# Fitting a minibinder to a winged helix-turn-helix domain

The surface this binder covers runs along a helix, across neighbouring strands and onto a loop, mixing charged, polar and nonpolar side chains. It belongs to a winged helix-turn-helix domain-containing protein from Microbacterium. The binder has 67 residues in three helices.

Target sequence: MPEHAPELVDDLVKTIGLSPSRAGIIRITYQHGHVTAGQLMEQLGIARSTLTHHIQPLVEAGVLIAETDPSRAGTASGYNRILWRVDHDVLQQLLRGVSLALTGE

Starting binder: PSYYDEEFVEYMRQNFGDEEYEKALRRYRKLVEKHENGDPEAEEELEAFFDAVMYYAAVRSRRRRRQ

Folding the sequences together gives this model.
């Protein structure tokens, strides 16, 4: 008997998570288009270390993408600042995978 | 110090190789010291450093095929 539904759900939990913070990261970033790490920490009331723990699996899954912020490029610091955005196609594929795992469709 | 976050140091230790971690930690300590000494640019440099670390750790060390 195939047991792919429980394994798929476990993988999706690791990626999407059932954490309010991780879901909030996806939602806020999706709604705003692009966000900074500071905006996410402020709006969710979380520490930077908490943010990094949640972003890592989302980037591995391709749900979150880091891009250079053109409005803050070329600073004297030598570092480019980063904006985060959601890859809508990847998110939709992941959500369809959750639907399949839970309902068979 | 308020900008020296031990949990962030552990994040770097977990996601970088030894050489990269040592270099990142030296830079971090310098930036924190700069901020503690009142350098007005240090806060922006710290925020940019945090961005660079998160980008590096997420993209380089954790990227896997997604299926």
């Amino acid at each position: 008997m195939p047991e792919h539904a429980p394994e798929l759900v476990d993988d999706l939990v690791k990626t999407i998570g059932l954490s309010p913070s991780r879901a909030g990261i996806i939602r806020i970033t999706y709604q705003h288009g692009h966000v900074t790490a500071g905006q996410l920490m402020e709006q969710l009331g979380i520490a930077r270390s908490t943010l990094t723990h949640h972003i890592q699996p989302l980037v591995e899954a391709g749900v979150l993408i880091a891009e250079t912020d053109p409005s803050r490029a070329g600073t004297a610091s030598g570092y480019n600042r980063i904006l985060w955005r959601v890859d809508h196609d990847v998110l939709q594929q992941l959500l369809r995978g959750v639907s399949l795992a839970l309902t068979g469709e | 110090p308020s900008y020296y976050d031990e949990e962030f140091v552990e994040y770097m230790r977990q996601n970088f190789g030894d050489e990269e971690y040592e270099k990142a930690l030296r830079r971090y300590r310098k930036l924190v010291e700069k901020h503690e000494n009142g350098d007005p640019e240090a806060e922006e440099e710290l925020e940019a450093f945090f961005d660079a670390v998160m980008y590096y750790a997420a993209v380089r060390s954790r990227r896997r095929r997604r299926q």

Every structure and binding effect here is computed rather than measured. Each trial mutates the running best, initially the starting binder, and is compared with it.

## The third helix and its neighbours on the first

Binder F50, in helix 3, rests against target R48, while binder R66 has no lasting contact. How would you describe the impact of F50H/R66P on binding?

Negative, the prediction says, and the pair is dropped. No reliable bound arrangement emerges, so new contacts are unknown. Histidine offers less nonpolar surface and proline may fray the helix end, but neither effect is isolated.

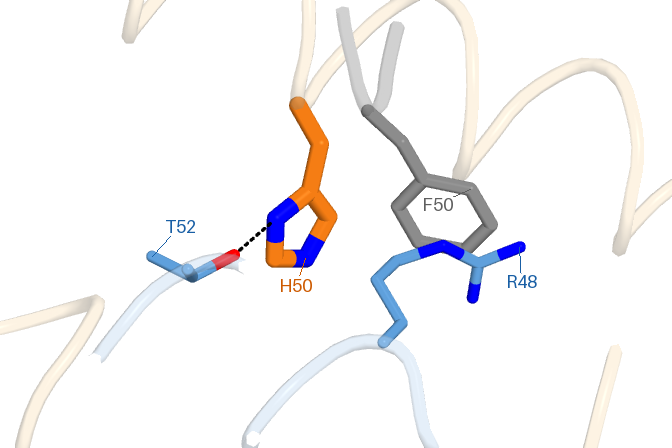
F50H beside target R48 and T52, with the old side chain gray, the new one orange and target residues blue. Dashes in these pictures mark polar contacts in a single prediction; the text counts only contacts that most of the models share.

Binder E47 forms a salt bridge with target R48, and binder V59, further along helix 3, has no regular partner. What would you expect from E47L/V59E?

Expect weaker binding, so the starting binder stays. The variant cannot be placed on the target with confidence. Losing the charge opposite the arginine is a plausible cause, though V59E may contribute.

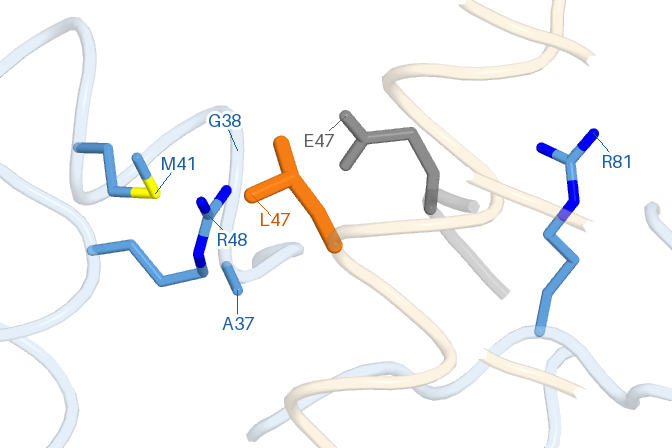
E47L among target A37, G38, M41, R48 and R81.

Binder E7, in helix 1, hydrogen-bonds to target S49, and binder A58, in helix 3, sits against target V59. Would E7H/A58K be an upgrade?

No, it is a large predicted downgrade and is discarded. The complex is too uncertain to read. A long, charged lysine may fit poorly where alanine meets a nonpolar surface, but the histidine's share is unknown.

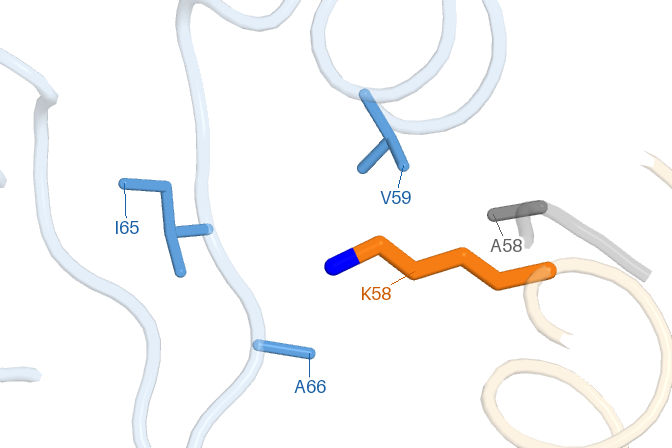
A58K near target V59, I65 and A66.

Binder E45, early in helix 3, lies against S77 in a target loop. Does E45L tend to improve or spoil binding?

It is predicted to spoil it, so glutamate stays. No dependable contacts are available to explain why, although leucine may suit the polar serine less well.

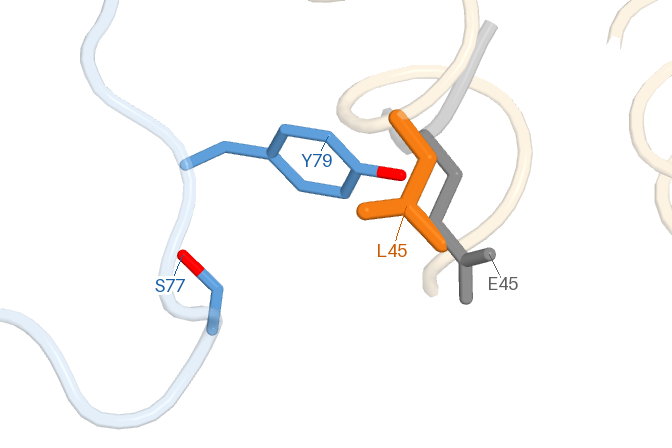
E45L beside target S77 and Y79.

Binder N15, in helix 1, grazes target Q56, and binder E47 still pairs with target R48. In which direction does N15I/E47Q shift affinity?

Downward; predicted affinity drops steeply, and neither mutation is kept. The binder's placement is again unresolved. Glutamine keeps glutamate's shape without its charge, so both replacements of binder E47 hint that the charge matters in the starting design. Each comes with a second mutation, however.

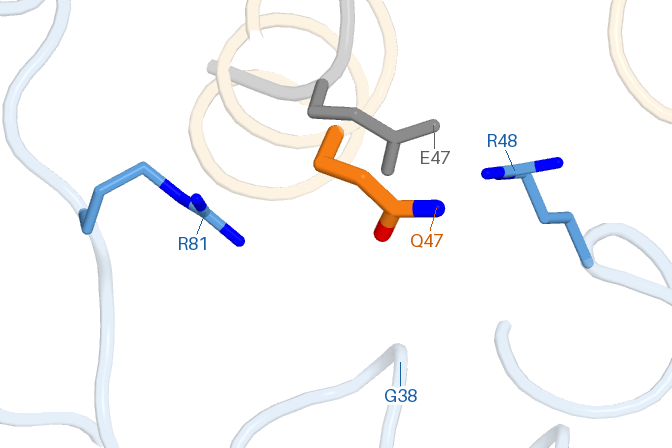
E47Q near target G38, R48 and R81.

## The middle and end of the third helix

Binder F50 still lays its ring against target R48. What is the impact of F50E alone?

Strongly positive for predicted binding, and this becomes the running best. Binder E50 keeps the packing against target R48 and adds a salt bridge to it. Binder D51 also pairs with that arginine, while binder F8 reaches target T52 and binder M54 reaches target A37.

Binder R27 loses its hydrogen bond to target Y79, binder E44 its salt bridge to target R81, and binder E45 its contact with target S77. Surrounding the arginine's positive tip with carboxylates probably outweighs these losses.

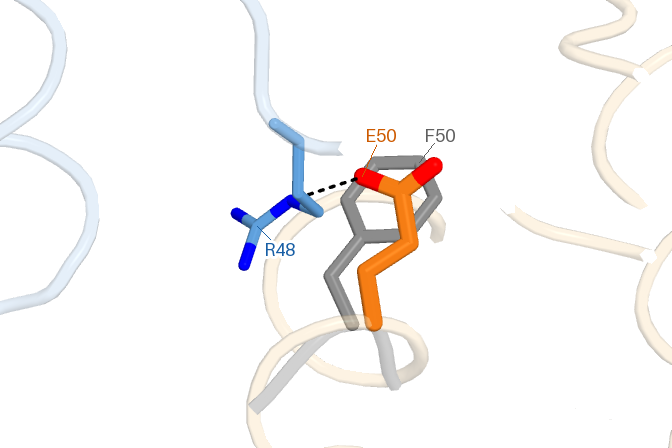
F50E beside target R48.

Binder E50 now holds target R48, and binder A58 nestles against target V59 and W84. What would you expect if E50L/A58T were applied?

Expect much weaker binding; the pair is rejected. Binder L50 touches target R48 without a salt bridge, and binder T58 meets target I55. Binder M54 leaves target W84, and binder Y55 leaves target E67 and T68, although polar contacts form with target R81 and I82. The lost charge and the bulkier, branched threonine could both unseat the helix.

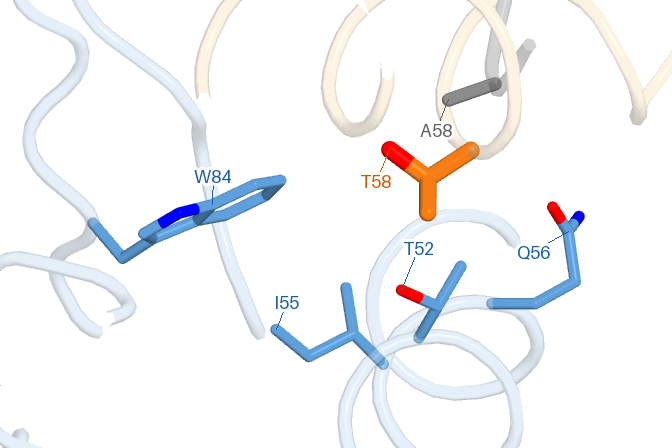
A58T among target T52, I55, Q56 and W84, with the old binder laid onto the new pose.

Near the end of helix 3, binder R65 hydrogen-bonds to the backbone of target E60 and leans on target A61. Suppose R65L is swapped in: is that an upgrade?

No, the prediction is more of a wash, and arginine stays. Leucine only brushes target G62, while binder E7 and E45 gain packing against target S49 and S77, respectively. Those gains may compensate, or the arginine's contacts may be worth little.

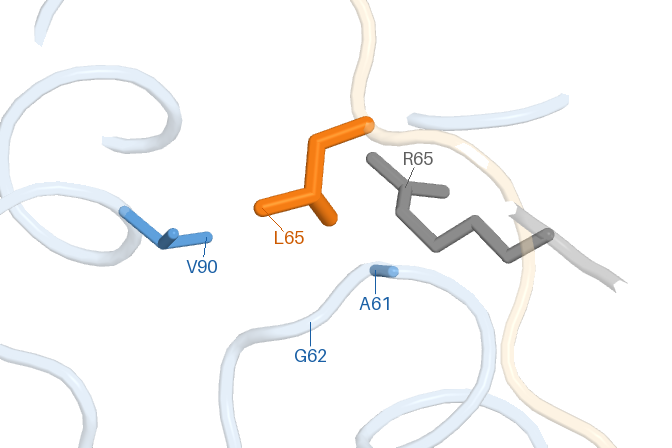
R65L near target A61, G62 and V90, with the old binder superimposed on the new pose.

## Along the target's helix and loop

Binder Q14, in helix 1, makes no consistent contact with the target. Does Q14N improve or spoil binding?

It tends to spoil modelled binding and is not kept. Asparagine finds no partner either, and distant binder R65 loses its packing against target A61. The local contacts explain little, though asparagine generally suits a helix less well than glutamine.

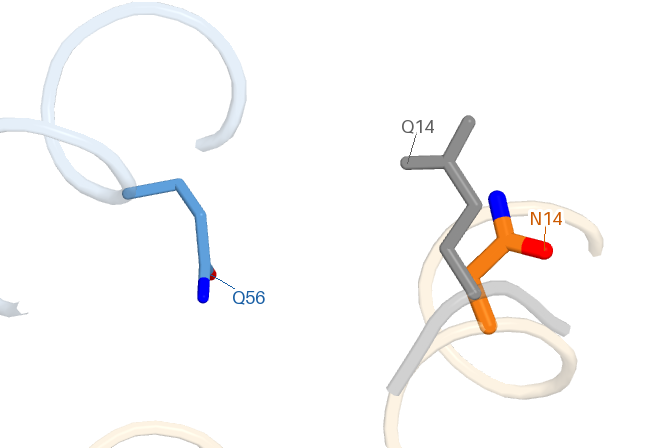
Q14N near target Q56.

Binder A48, in helix 3, lies against target Y79, and binder E50 pairs with target R48. Which way does A48F/E50Y move affinity?

Sharply downward in the prediction, so the running best stands. Binder F48 meets target N80 and R81 instead, and binder Y50 retains only packing with target R48. Binder D51 also loses its salt bridge to that arginine, although binder E47 gains one. As with E50L, lost charge is a likely contributor, but the large ring at binder position 48 could also be responsible.

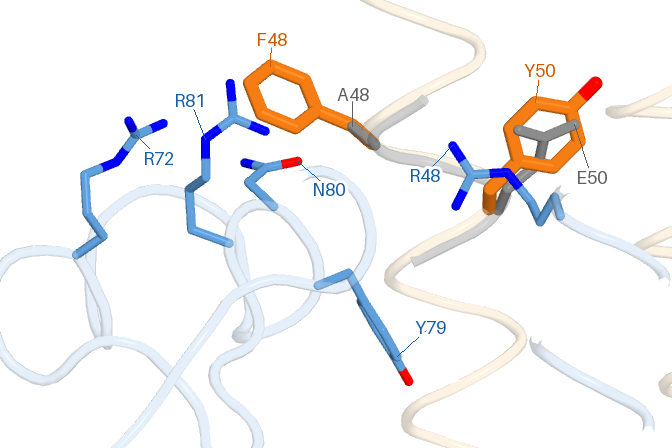
A48F/E50Y among target R48, R72, Y79, N80 and R81.

Binder D5, in a loop, lightly touches target S49, as binder N15 does target Q56. How would you describe the impact of D5Q/N15Y?

Negative for computed binding, and both are set aside. Binder Q5 still just grazes the serine, while binder Y15 settles against target Q56. Binder D51 gains a salt bridge to target R81, but binder M54 loses target A37. A gain at the edge may therefore come at the expense of central packing.

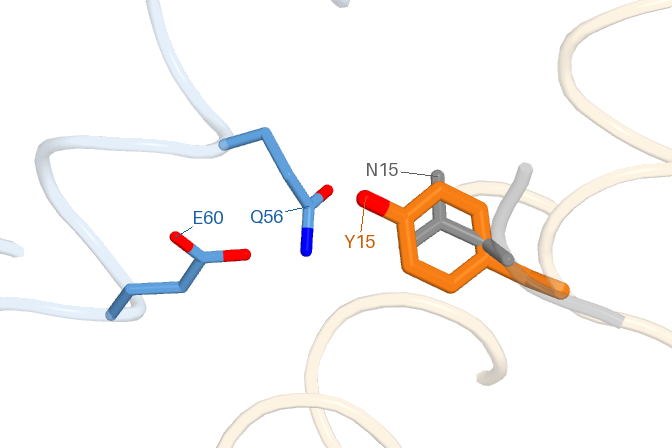
N15Y beside target Q56 and E60.

Binder Q14 has no stable partner, and binder S61, late in helix 3, only skims target V59 and E60. What would you expect from Q14R/S61L?

Expect stronger binding, and both mutations join the running best. Binder L61 fits against target Q56, V59 and E60, whereas binder R14 scarcely reaches target Q56. Binder E7 also adds packing against target S49. Leucine plausibly helps by covering the valine and the carbon stems of its polar neighbours, but no variant separates the two mutations.

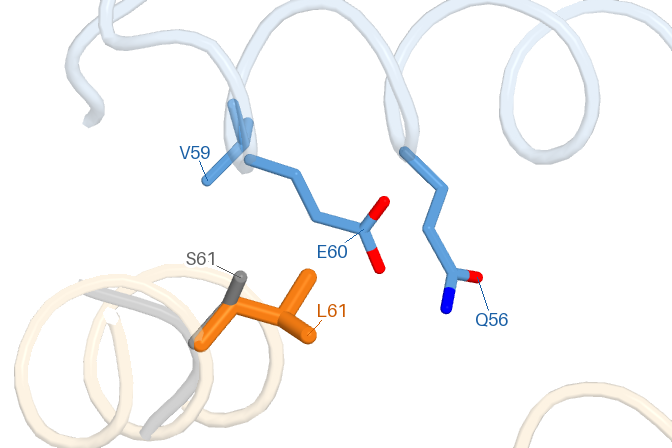
S61L beside target Q56, V59 and E60.

## The rim of the interface and the binder's body

Binder E7 both hydrogen-bonds to and rests on target S49, while binder A24, in helix 2, has no lasting target contact. Would E7G/A24K be an upgrade?

Yes, a predicted upgrade, and both are carried forward. Binder G7 hardly touches the serine, binder K24 finds no target partner, and binder R65 loses packing against target E60. The contacts do not explain the gain. Both mutations make the binder's net charge more positive, but whether that matters is untested.

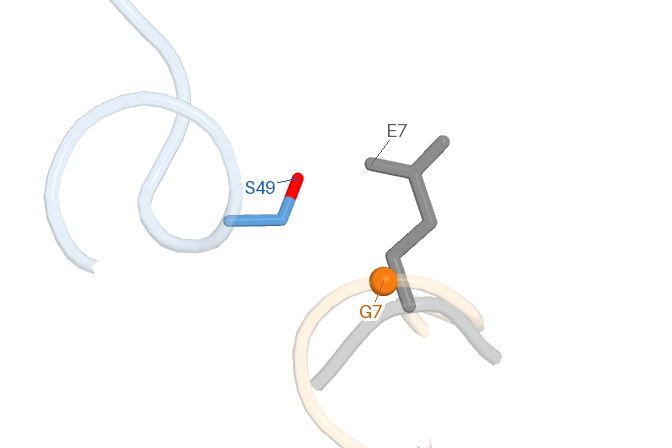
E7G beside target S49.

Binder F16, in the loop after helix 1, has no persistent contact with the target. Does F16L tend to improve or spoil binding?

It spoils predicted binding, so phenylalanine stays. Leucine makes no regular target contact either. Perhaps the larger ring supports the binder's own fold, which these contacts cannot show.

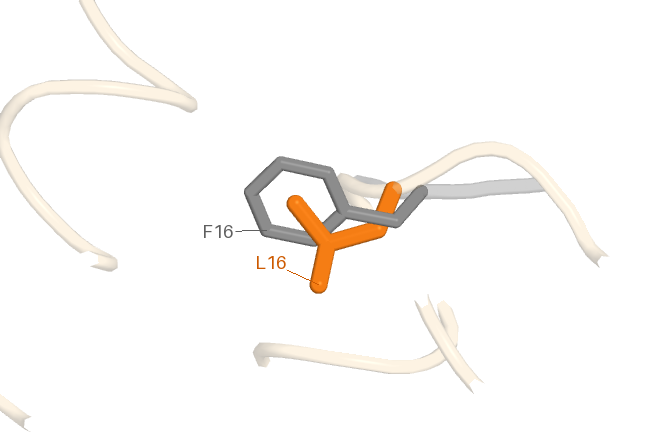
F16L, with no target residue close enough to draw.

Neither binder Y21, in helix 2, nor binder E41, in helix 3, steadily engages the target. In which direction does Y21F/E41D shift affinity?

Neither; computed affinity is about unchanged, and the pair is not adopted. The new residues also lack target partners. Removing a hydroxyl and shortening an acid are conservative changes, probably easy to absorb here.

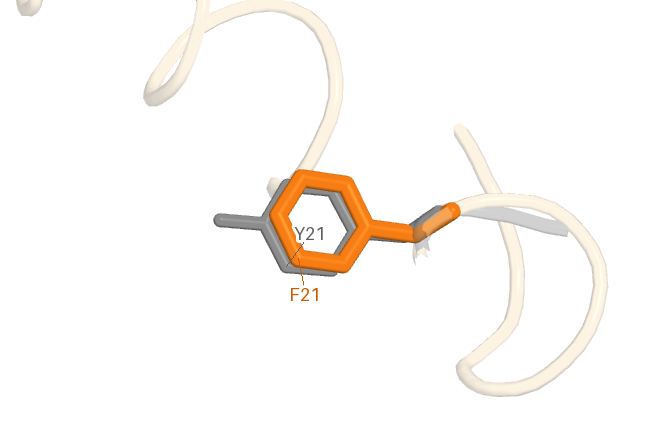
Y21F, with no target residue near enough to show.

## Beside the target's strands and loop

Binder V59 has no regular contact across the interface. What is the impact of V59Q?

Negligible in the prediction, so valine stays. Glutamine forms a hydrogen bond to the backbone of target A66. That bond may simply replace bonds to water, leaving little net gain.

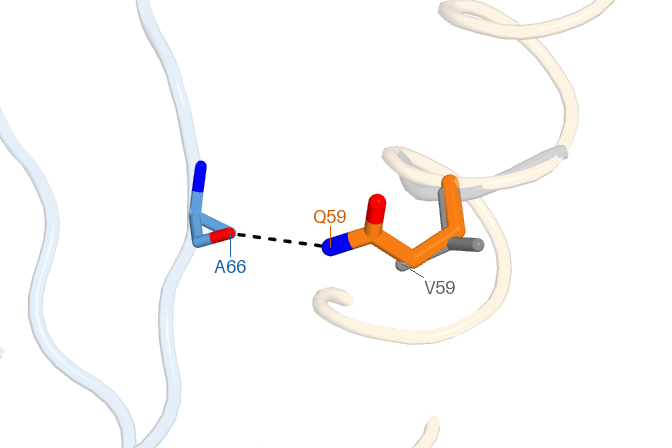
V59Q beside target A66.

In helix 3, binder A52 touches target Y79, while binder Y56 has no steady partner. What would you expect from A52G/Y56I?

Expect roughly unchanged binding, and the running best stands. Neither new residue holds a target contact. The alanine's contact may be dispensable, unless Y56I offsets its loss.

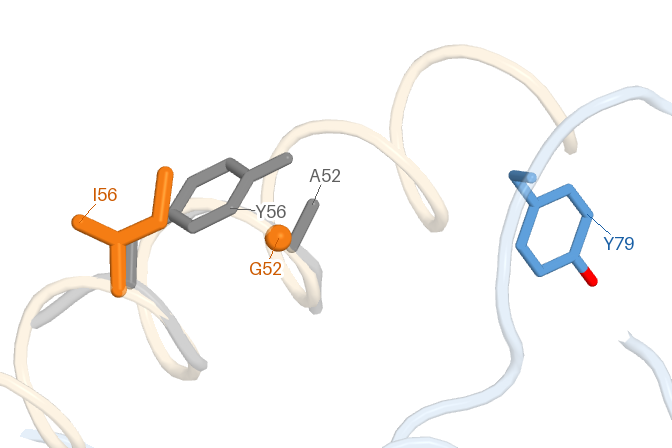
A52G/Y56I near target Y79.

## The whole interface

The overall best carries E7G/Q14R/A24K/F50E/S61L. It is predicted to bind far better than the starting binder, with a confidently modelled interface.

Final binder: PSYYDEGFVEYMRRNFGDEEYEKKLRRYRKLVEKHENGDPEAEEELEAFEDAVMYYAAVRLRRRRRQ

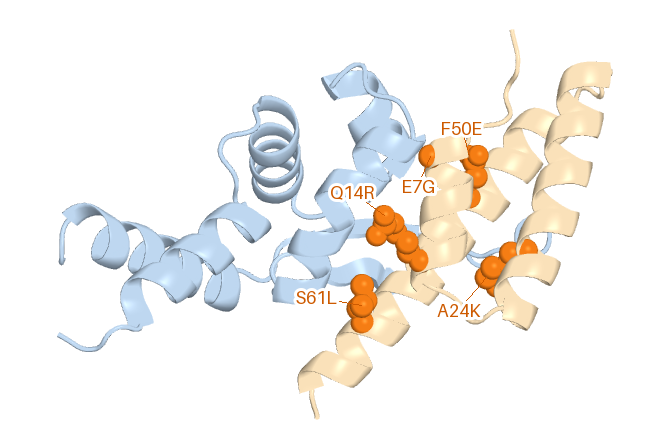
The final complex, with the target pale blue, the binder pale orange and side chains that differ from the start as orange spheres.

The predictions favor, above all, acidic side chains at binder positions 50 and 51 facing target R48. F50E is the only improvement traced to a single mutation.

Around that pair, the favored design spreads nonpolar and aromatic side chains along helix 3. Binder M54 covers target A37, R48, L51, T52 and W84, and binder Y55 lies across target A66, E67, T68 and I82. Small binder A48 and A58 fit against target Y79 and target V59 and W84, respectively, while binder L61 extends the packing along the target's helix. From helix 1, binder F8 and Y11 meet target T52. The case for binder F8, Y11, D51, M54 and Y55 rests on modelled contacts alone, since none is mutated.

The predictions disfavor removing the charge at binder position 50 and enlarging the alanines at 48 or 58, though those changes are only tried in pairs. They also disfavor E45L in the starting binder, as well as Q14N and F16L, which alter residues with no lasting target contact. At the rim, hydrogen bonds can come or go with little predicted effect, so the priorities are charge pairing around target R48 and close packing along the third helix.